User: One tyrosine stands out at this site, in a loop just after a proline and a histidine. The target is an AMP-binding enzyme from Pseudomonadaceae, possibly a single domain of it, and the binder is an antibody Fv.

Target: MRRIDGVQDAAVRLQGEGDEACLVGYVETRAEGAPGRVQIRRALHLSLPHYMIPSRIVLLESLPKTPSGKIDRKRLPEPA

Starting design: VH: EVQLVESGAEVVKPGASVKMSCKASGYTSTNYNMHWIKQTPGQGLEWIGAIKIGNGDTSYTQKFKVKATLTSDKSSSTAYMQLSSLTSEDSAVYFCARDLPGLPGILAYWGQGTSVTVSS VL: DIVMTQSPASLTVSLGQRATISCRASKSLEIMGLNILHWYQQRPGQPPKLLIYLGSHLASGVPARFNGSGSGTDFTLNIHPVEEEDAATYYCQHFDDYTSTFGSGTKLEIK

Predicted complex (target, then binder):
């Protein structure tokens, strides 16, 4: 998952319901040397099963965390 | 509204082949998978395989790689499954099912089933 | 391949009570925080119907008395209160890149 320079962490979240349901990927990137969306999507294909590849990618400087240090999926922003 | 209508029941002899169809309506996208599932009494549901309607890519459970052939006709929104070299073990109800566009493998819509009886 | 084990194979529950159905996988079904486990209901003479996807999300039109829970390798379908129309066989399912796997099924009868 973290095989590209500038990508520090990532998470996937379900968005929508029924036929509108899809997966959104949230990728934590460093401000310096951040990769483009194409590079990130290629890296995801190496790390995730095909059916888990998100239809949308949201880039963040930091992923929200719980006190235990796990990604806090409830605090992930809504994609545009 | 998405509807899947399967072809009618088949009674066939051992050694023959059968080809059944699953016609989709109420949805114009070709970016989904059509799945096929076998149901026999006592064995429950067995996934046979799937075909991506847009490009014809297929995948099969190892058990069914020789037994089943999946094809599709994009212009008529119809998926097909052919079963070859039939034996009594192939007598079952065969369902087609369509997954969700953004969530492959989640079988949201099902056909009514095609009954196949292999009778000597 | 992943082995999906359902228990019990059958159960009889009184109207208005709770039915609890278990599905256990031979390895974790959690990927990136999502549980790739789905539940289906099949009433006699009908095709299966999607009830719950990704462990706990209700499919459209499914009443709230159905509840999916669990994570990793152990998943539960709860029905409370049980109604007569719930007499059916219930299947869990996992889908990976190459194959789908169904559990062996649990038959629910109402007394």
């Amino acid at each position: 998952m973290r095989r590209i320079d500038g990508v520090q962490d990532a998470a996937v979240r379900l968005q929508g319901e029924g036929d509108e349901a899809c997966l959104v990927g949230y990728v934590e990137t460093r401000a310096e040397g951040a990769p483009g969306r194409v590079q990130i999507r290629r890296a995801l294909h190496l790390s995730l099963p095909h059916y888990m590849i998100p239809s949308r990618i949201v880039l963040l400087e930091s992923l929200p965390k719980t006190p235990s240090g796990k990604i806090d999926r409830k605090r992930l922003p809504e994609p545009a | 509204e998405v509807q899947l209508v399967e072809s009618g029941a088949e009674v066939v002899k051992p050694g023959a082949s059968v080809k059944m169809s699953c016609k989709a309506s109420g949805y114009t996208s070709t970016n989904y998978n059509m799945h096929w599932i076998k149901q026999t009494p006592g064995q429950g549901l067995e996934w046979i395989g799937a075909i991506k309607i847009g490009n014809g890519d297929t995948s099969y459970t190892q058990k069914f790689k020789v037994k089943a052939t999946l094809t599709s006709d994009k212009s008529s929104s119809t998926a097909y499954m052919q079963l070859s070299s039939l034996t009594s073990e192939d007598s079952a109800v065969y369902f087609c099912a369509r997954d969700l566009p953004g969530l492959p493998g989640i079988l949201a819509y099902w056909g009514q089933g095609t009954s196949v009886t292999v009778s000597s | 391949d992943i082995v999906m084990t359902q228990s019990p194979a059958s159960l009889t529950v009184s109207l208005g009570q709770r039915a609890t159905i278990s599905c256990r996988a031979s390895k974790s079904l959690e990927i990136m925080g999502l549980n790739i486990l789905h539940w289906y209901q099949q009433r006699p003479g009908q095709p299966p119907k999607l009830l719950i996807y990704l462990g706990s999300h209700l499919a459209s039109g499914v009443p709230a008395r159905f509840n999916g829970s669990g994570s990793g390798t152990d998943f539960t379908l709860n029905i409370h209160p049980v109604e007569e129309e719930d007499a059916a066989t219930y299947y869990c399912q996992h889908f990976d890149d190459y194959t789908s796997t169904f559990g062996s099924g649990t038959k629910l009868e109402i007394k």

How does the antibody meet that tyrosine?

Expert: The tyrosine is Y51, and HC P104, LC I36 and LC F95 all lie against it. Nearby, CDR-L1 covers a nonpolar patch including V12, L23, L48 and M52, while CDR-H3 reaches L14 and the loop around D19. These structures and all the outcomes are model predictions, untested by experiment.

HC and LC mark heavy- and light-chain residues, numbered sequentially along each chain; unmarked residues are the target's. Each variant is compared with the baseline, the best design so far.

User: What does LC L34K + LC Y53L do?

Expert: It ranks worse. In the baseline, LC L34 in CDR-L1 rests on L23 and M52, and the framework residue LC Y53 on L14. The variant has no reliable pose, so its contacts are unknown. Burying a charged lysine among nonpolar groups could be costly, but losing the aromatic ring may matter too.

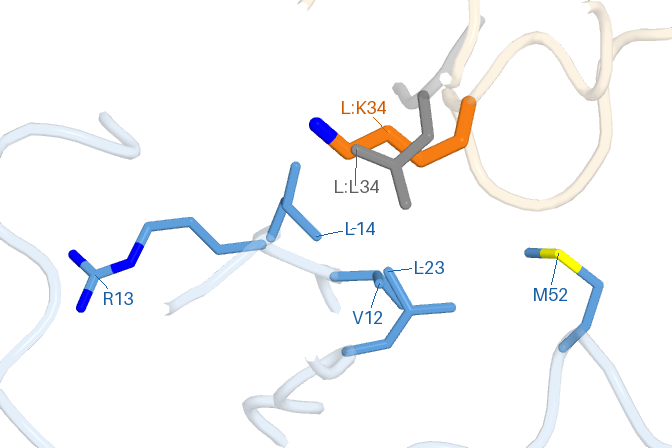
LC L34K near V12, R13, L14, L23 and M52, with the old side chain gray, the new one orange and target residues blue. Only one of the repeated predictions is pictured each time, with dashes for its possible hydrogen bonds; a bond that most other predictions lack is treated as absent in the text.

User: And HC L103I + LC D97N?

Expert: The ranking holds about level. At HC 103 in CDR-H3, isoleucine keeps leucine's contacts with L14, A21 and L23 and adds C22, so either shape seems to fit. In CDR-L3, asparagine gives up LC D97's packing on P49 and H50 and its hydrogen bond to the H50 backbone, and only grazes Y51.

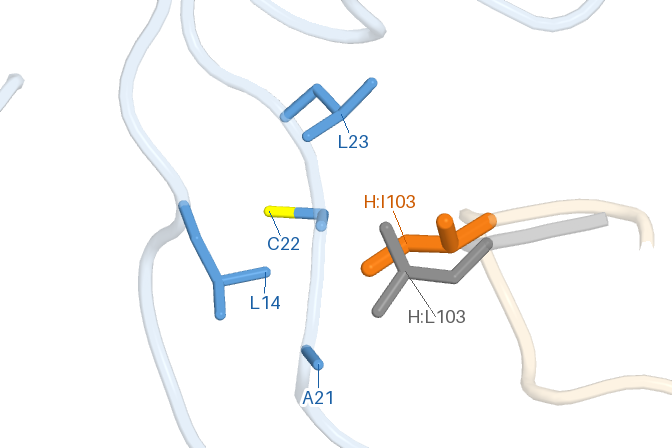
HC L103I beside L14, A21, C22 and L23.

User: What about LC G33S + LC L34G, both in CDR-L1?

Expert: That pair underperforms in silico. LC G33 only brushes R73 in the baseline, whereas LC L34 covers L23 and M52. Glycine leaves no side chain to fill that space, a plausible cost, although the model finds no dependable pose to show it.

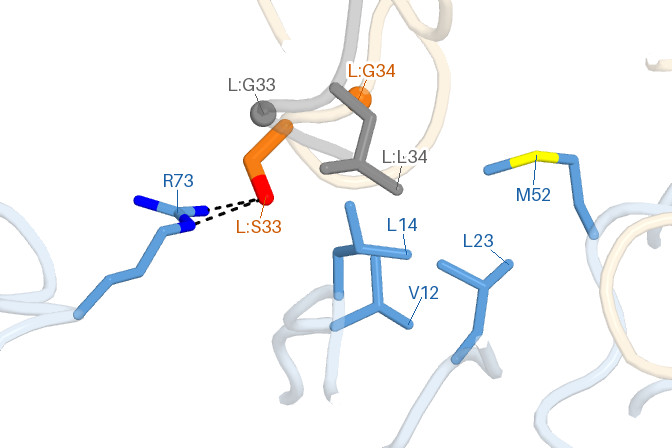
LC G33S + LC L34G near V12, L14, L23, M52 and R73.

User: In the same loop, how does LC I31V + LC M32Q fare?

Expert: It ranks about the same. The smaller valine still reaches P49 and M52. Glutamine keeps LC M32's contact with L48 and adds M52, but loses A10, V12 and the backbone hydrogen bond to R73. Small gains and losses elsewhere may even out. The baseline stays.

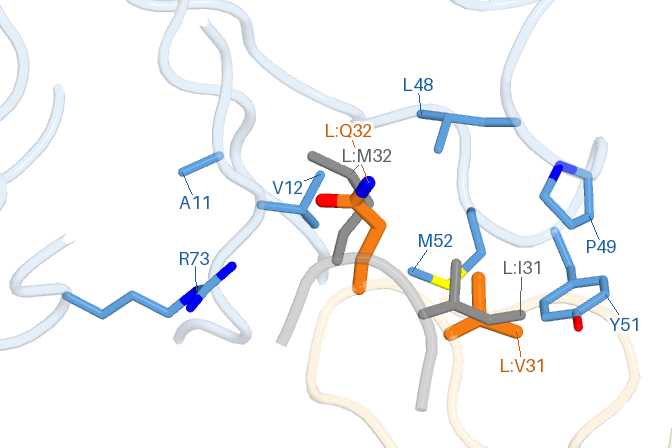
LC I31V + LC M32Q with A11, V12, L48, P49, Y51, M52 and R73.

User: Next is LC L34M + LC Y53R.

Expert: By the model, it is less likely to bind, and again the pose is too uncertain to read. Methionine preserves the nonpolar character facing L23 and M52 but is more flexible, while arginine puts a charge where a ring met L14. Either could be responsible.

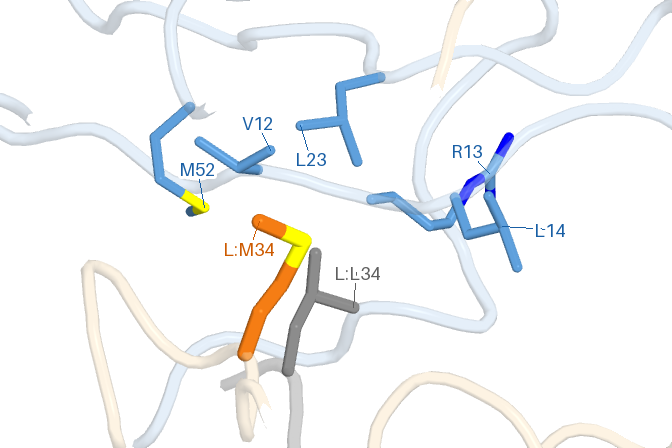
LC L34M near V12, R13, L14, L23 and M52.

User: What happens with LC G33Y + LC S56Y?

Expert: This variant ranks better and becomes the baseline. Where glycine hardly met the target, LC Y33 lies against D9, A10, A11, K65 and I71 and hydrogen-bonds to D9 and K65. A ring tipped with a hydroxyl suits such a mixed surface. In CDR-L2, LC Y56 packs against R73 and hydrogen-bonds to it, where serine made no lasting contact. LC M32 also trades its backbone bond to R73 for one to the V12 backbone. The two tyrosines arrive together, so neither gets sole credit.

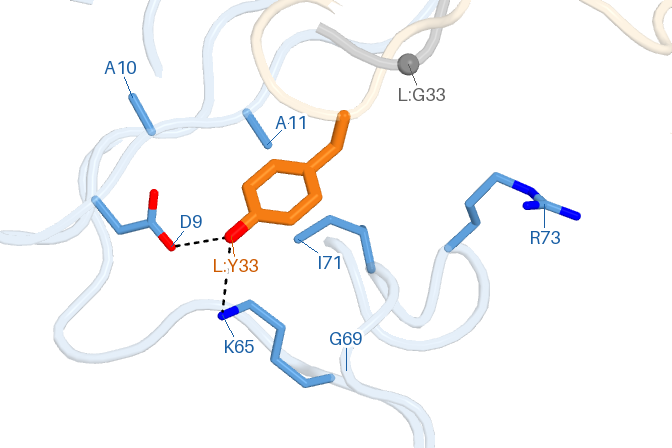
LC G33Y among D9, A10, A11, K65, G69, I71 and R73.

User: From there, what does HC P101N + LC I31L do?

Expert: The ranking hardly moves. In CDR-H3, asparagine keeps proline's contact with D19 and, being polar, adds a hydrogen bond to its backbone. LC I31 touches just M52 in this baseline, and leucine extends to L48 and P49, while HC L103 loses A21. The extra contacts bring no net gain.

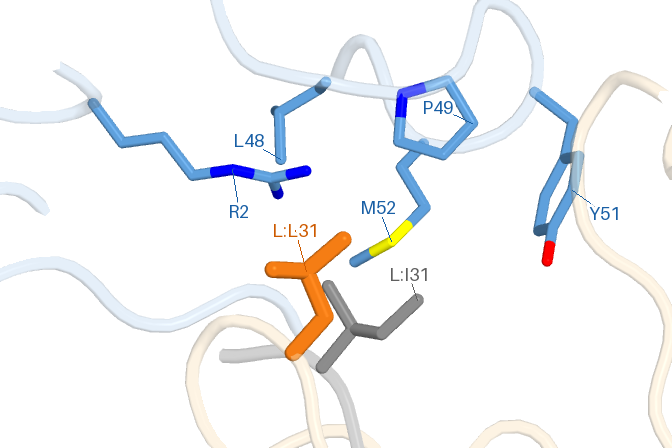
LC I31L with R2, L48, P49, Y51 and M52.

User: And LC I31L + LC D97S?

Expert: That combination ranks worse. Leucine adds P49 to the M52 contact, and serine only skims Y51, as LC D97 does in this baseline. The contacts don't explain the drop. Since LC I31L also appears in a level variant, suspicion leans toward the serine, without proof.

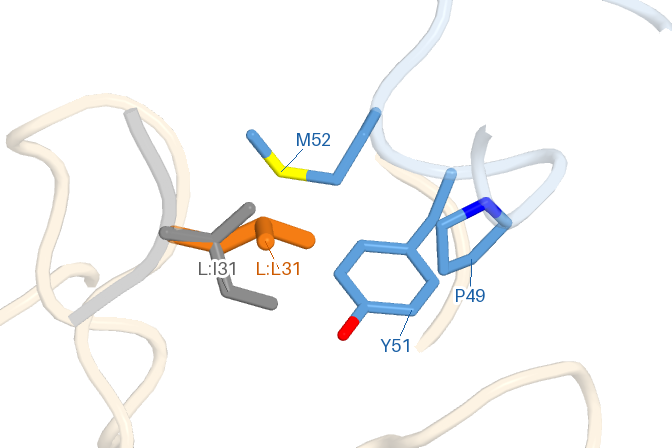
LC I31L beside P49, Y51 and M52.

User: How about HC L100A + HC L103I, both in CDR-H3?

Expert: It performs on a par with the baseline in silico. Alanine loses HC L100's contact with G18, but HC P101 picks that up, which may compensate. Isoleucine holds L14 and L23 and exchanges A21 for Y51, again suggesting room for either branched side chain.

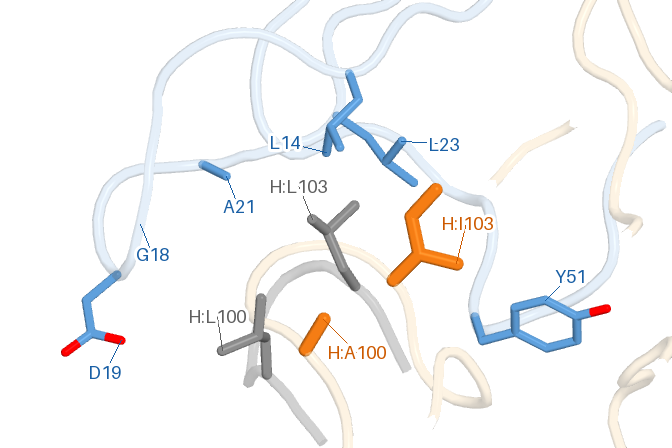
HC L100A + HC L103I with L14, G18, D19, A21, L23 and Y51.

User: What comes of LC M32W + LC Y33Q?

Expert: The model rates it less likely to bind. Tryptophan keeps methionine's nonpolar neighbors and adds R2 and L44, but its backbone bonds to R73 instead of V12. Glutamine turns to R73 too, leaving the tyrosine's site between D9 and I71, and LC Y56 loses its R73 hydrogen bond. The added bulk apparently cannot offset those losses.

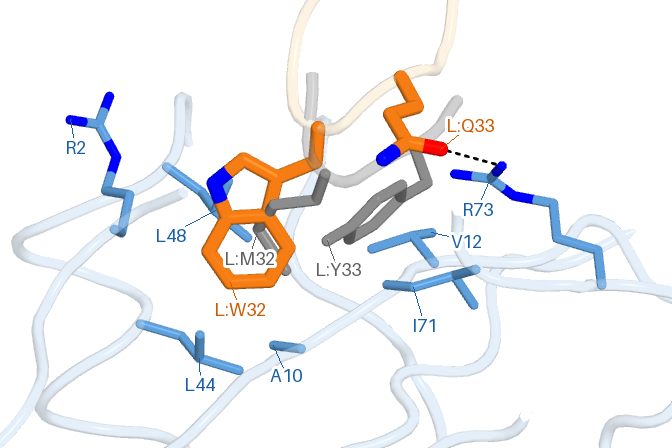
LC M32W + LC Y33Q with R2, A10, V12, L44, L48, I71 and R73.

User: And LC M32L + LC Y33G at those positions?

Expert: It underperforms in silico. Leucine retains M1, V12 and L48 but loses A10, A11 and the V12 backbone bond. Glycine vacates the tyrosine's site and scarcely reaches R73, and LC Y56 again loses its hydrogen bond. Much of the network that came with the tyrosines is gone, which probably explains the result.

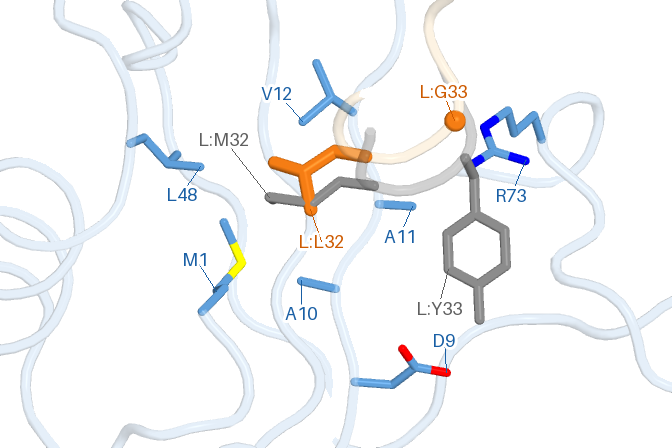
LC M32L + LC Y33G with M1, D9, A10, A11, V12, L48 and R73.

User: What about HC G102F + LC Y33K?

Expert: It ranks roughly level, so the baseline stays. Lysine abandons the tyrosine's contacts and lies against R73, and the bonds from LC M32 to V12 and LC Y56 to R73 disappear. In CDR-H3, however, phenylalanine packs against E20 and C22, where glycine only grazed A21. A gain there may balance a light-chain loss.

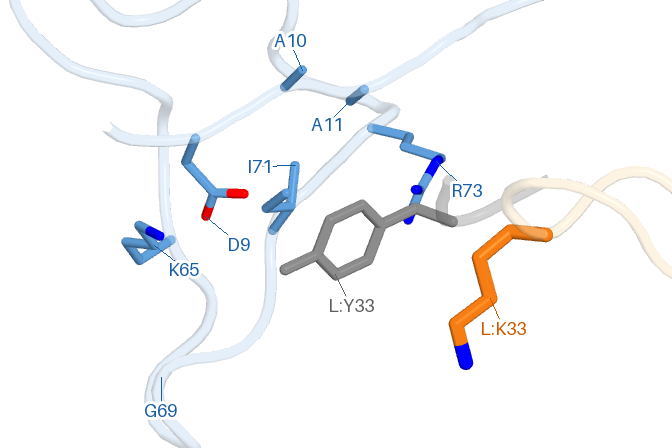
LC Y33K near D9, A10, A11, K65, G69, I71 and R73.

User: How does LC I31L + LC Y33W do?

Expert: It ranks worse. Leucine adds L48 to the M52 contact, but tryptophan makes only glancing contact with D9, A10 and R73. It is larger than tyrosine and has no hydroxyl for D9 and K65, so an aromatic ring alone seems insufficient.

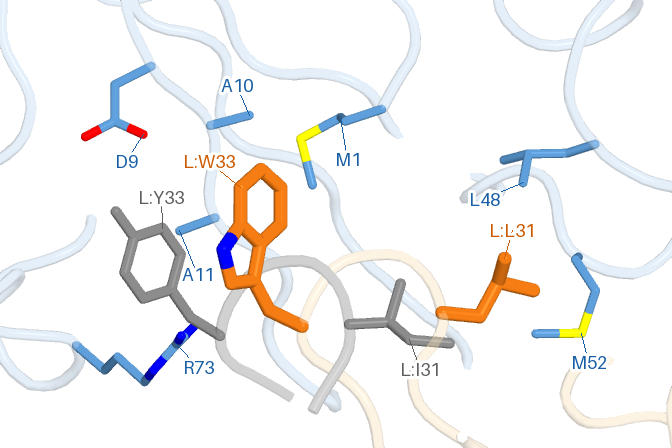
LC I31L + LC Y33W with M1, D9, A10, A11, L48, M52 and R73.

User: Back in CDR-H3, what does HC L100K + HC P104V do?

Expert: It outperforms the baseline in silico and replaces it. Lysine hydrogen-bonds to the backbone of G18, which leucine only leaned on, and its positive charge may suit a loop carrying D19 and E20. Valine stays on Y51 as proline did, with a less constrained backbone. Elsewhere, LC Y33 and LC Y56 gain hydrogen bonds to R13, and LC D97 gains one to Y51, though HC L103 loses A21. The benefit may therefore be spread across the interface.

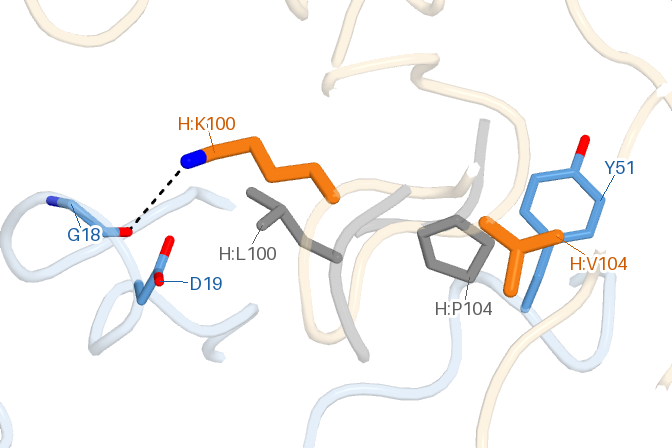
HC L100K + HC P104V beside G18, D19 and Y51.

User: And HC G102R + LC I36A?

Expert: By the model, this variant is more likely to bind, and both changes carry forward. Glycine has no stable contact in the baseline, while arginine forms a salt bridge with E20, hydrogen-bonds to the D19 backbone and packs against E20 and C22. In CDR-L1, the smaller alanine meets Y51 where isoleucine met M52, and LC D97 loses its Y51 bond. Charge pairing is a likely reason for the gain, but the arginine is never tried alone.

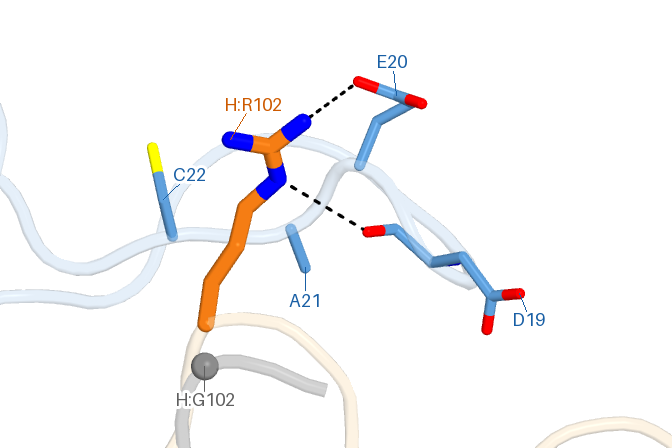
HC G102R beside D19, E20, A21 and C22.

User: What does HC L103R + LC Y33H do?

Expert: It ranks far worse. Arginine hardly engages L14 and L23, the nonpolar pair that leucine covers. Its neighbors also let go: HC K100 loses its G18 bond, HC R102 its salt bridge and HC V104 its contact with Y51. Histidine keeps the D9 bond and touches A11 and I71, but loses A10, K65 and R13. A charge on the nonpolar patch may unseat CDR-H3, with histidine possibly adding to the damage.

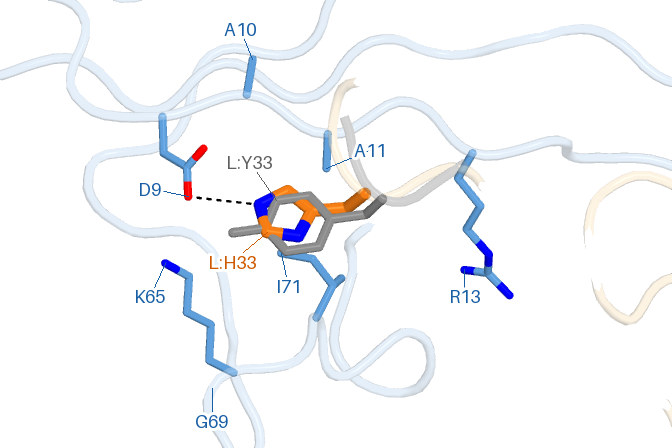
LC Y33H among D9, A10, A11, R13, K65, G69 and I71.

User: What about HC G54A + LC L34I?

Expert: The variant underperforms in silico. Neither residue at HC 54, in CDR-H2, holds a contact with the target. Isoleucine keeps LC L34's contacts with V12 and M52 but swaps L23 for R13, and next door LC Y33 loses A10 and its bonds to D9 and R13. Branching closer to the backbone may shift CDR-L1, although an indirect effect of the alanine remains possible.

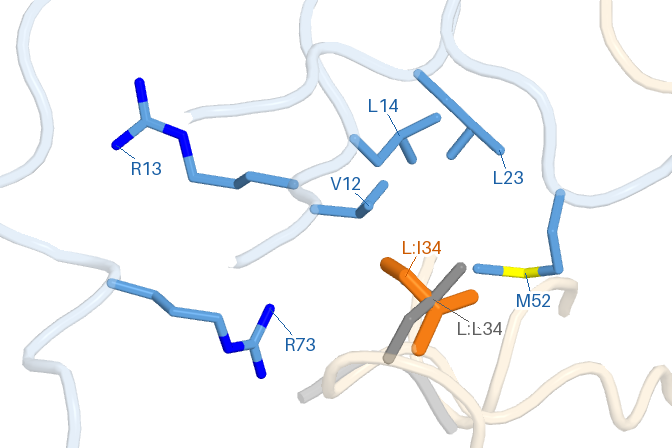
LC L34I with V12, R13, L14, L23, M52 and R73.

User: Which design is best overall?

Expert: The one carrying HC L100K + HC G102R + HC P104V + LC G33Y + LC I36A + LC S56Y. It ranks far better than the start, and its predicted interface is moderately confident.

Final design: VH: EVQLVESGAEVVKPGASVKMSCKASGYTSTNYNMHWIKQTPGQGLEWIGAIKIGNGDTSYTQKFKVKATLTSDKSSSTAYMQLSSLTSEDSAVYFCARDKPRLVGILAYWGQGTSVTVSS VL: DIVMTQSPASLTVSLGQRATISCRASKSLEIMYLNALHWYQQRPGQPPKLLIYLGYHLASGVPARFNGSGSGTDFTLNIHPVEEEDAATYYCQHFDDYTSTFGSGTKLEIK

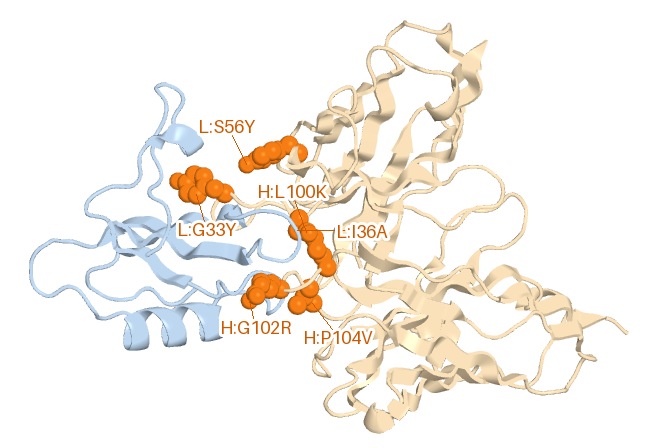
The whole final complex, target pale blue and binder pale orange, with side chains that differ from the start as orange spheres.

User: So what does this target want from a binder?

Expert: The predictions favor a nonpolar center with polar contacts around it. In the center, LC L34 covers V12, L23 and M52, and leucine or isoleucine at HC 103 covers L14 and L23. LC M32 lies along A10 to V12 and reaches L48, LC Y53 rests on L14, and compact side chains at HC 104 and LC 36 meet Y51.

Around that, they favor tyrosine at LC 33 for D9 and K65, tyrosine at LC 56 for R13 and R73, and positive side chains at HC 100 and HC 102 facing the acidic loop from G18 to E20.

They argue against a charge at HC 103 and against replacing LC L34, even conservatively. Replacing LC Y33 gives lower-ranked variants except alongside HC G102F, and added contacts alone do not assure a better rank. Because every variant pairs two changes, each of these single-position preferences remains an inference.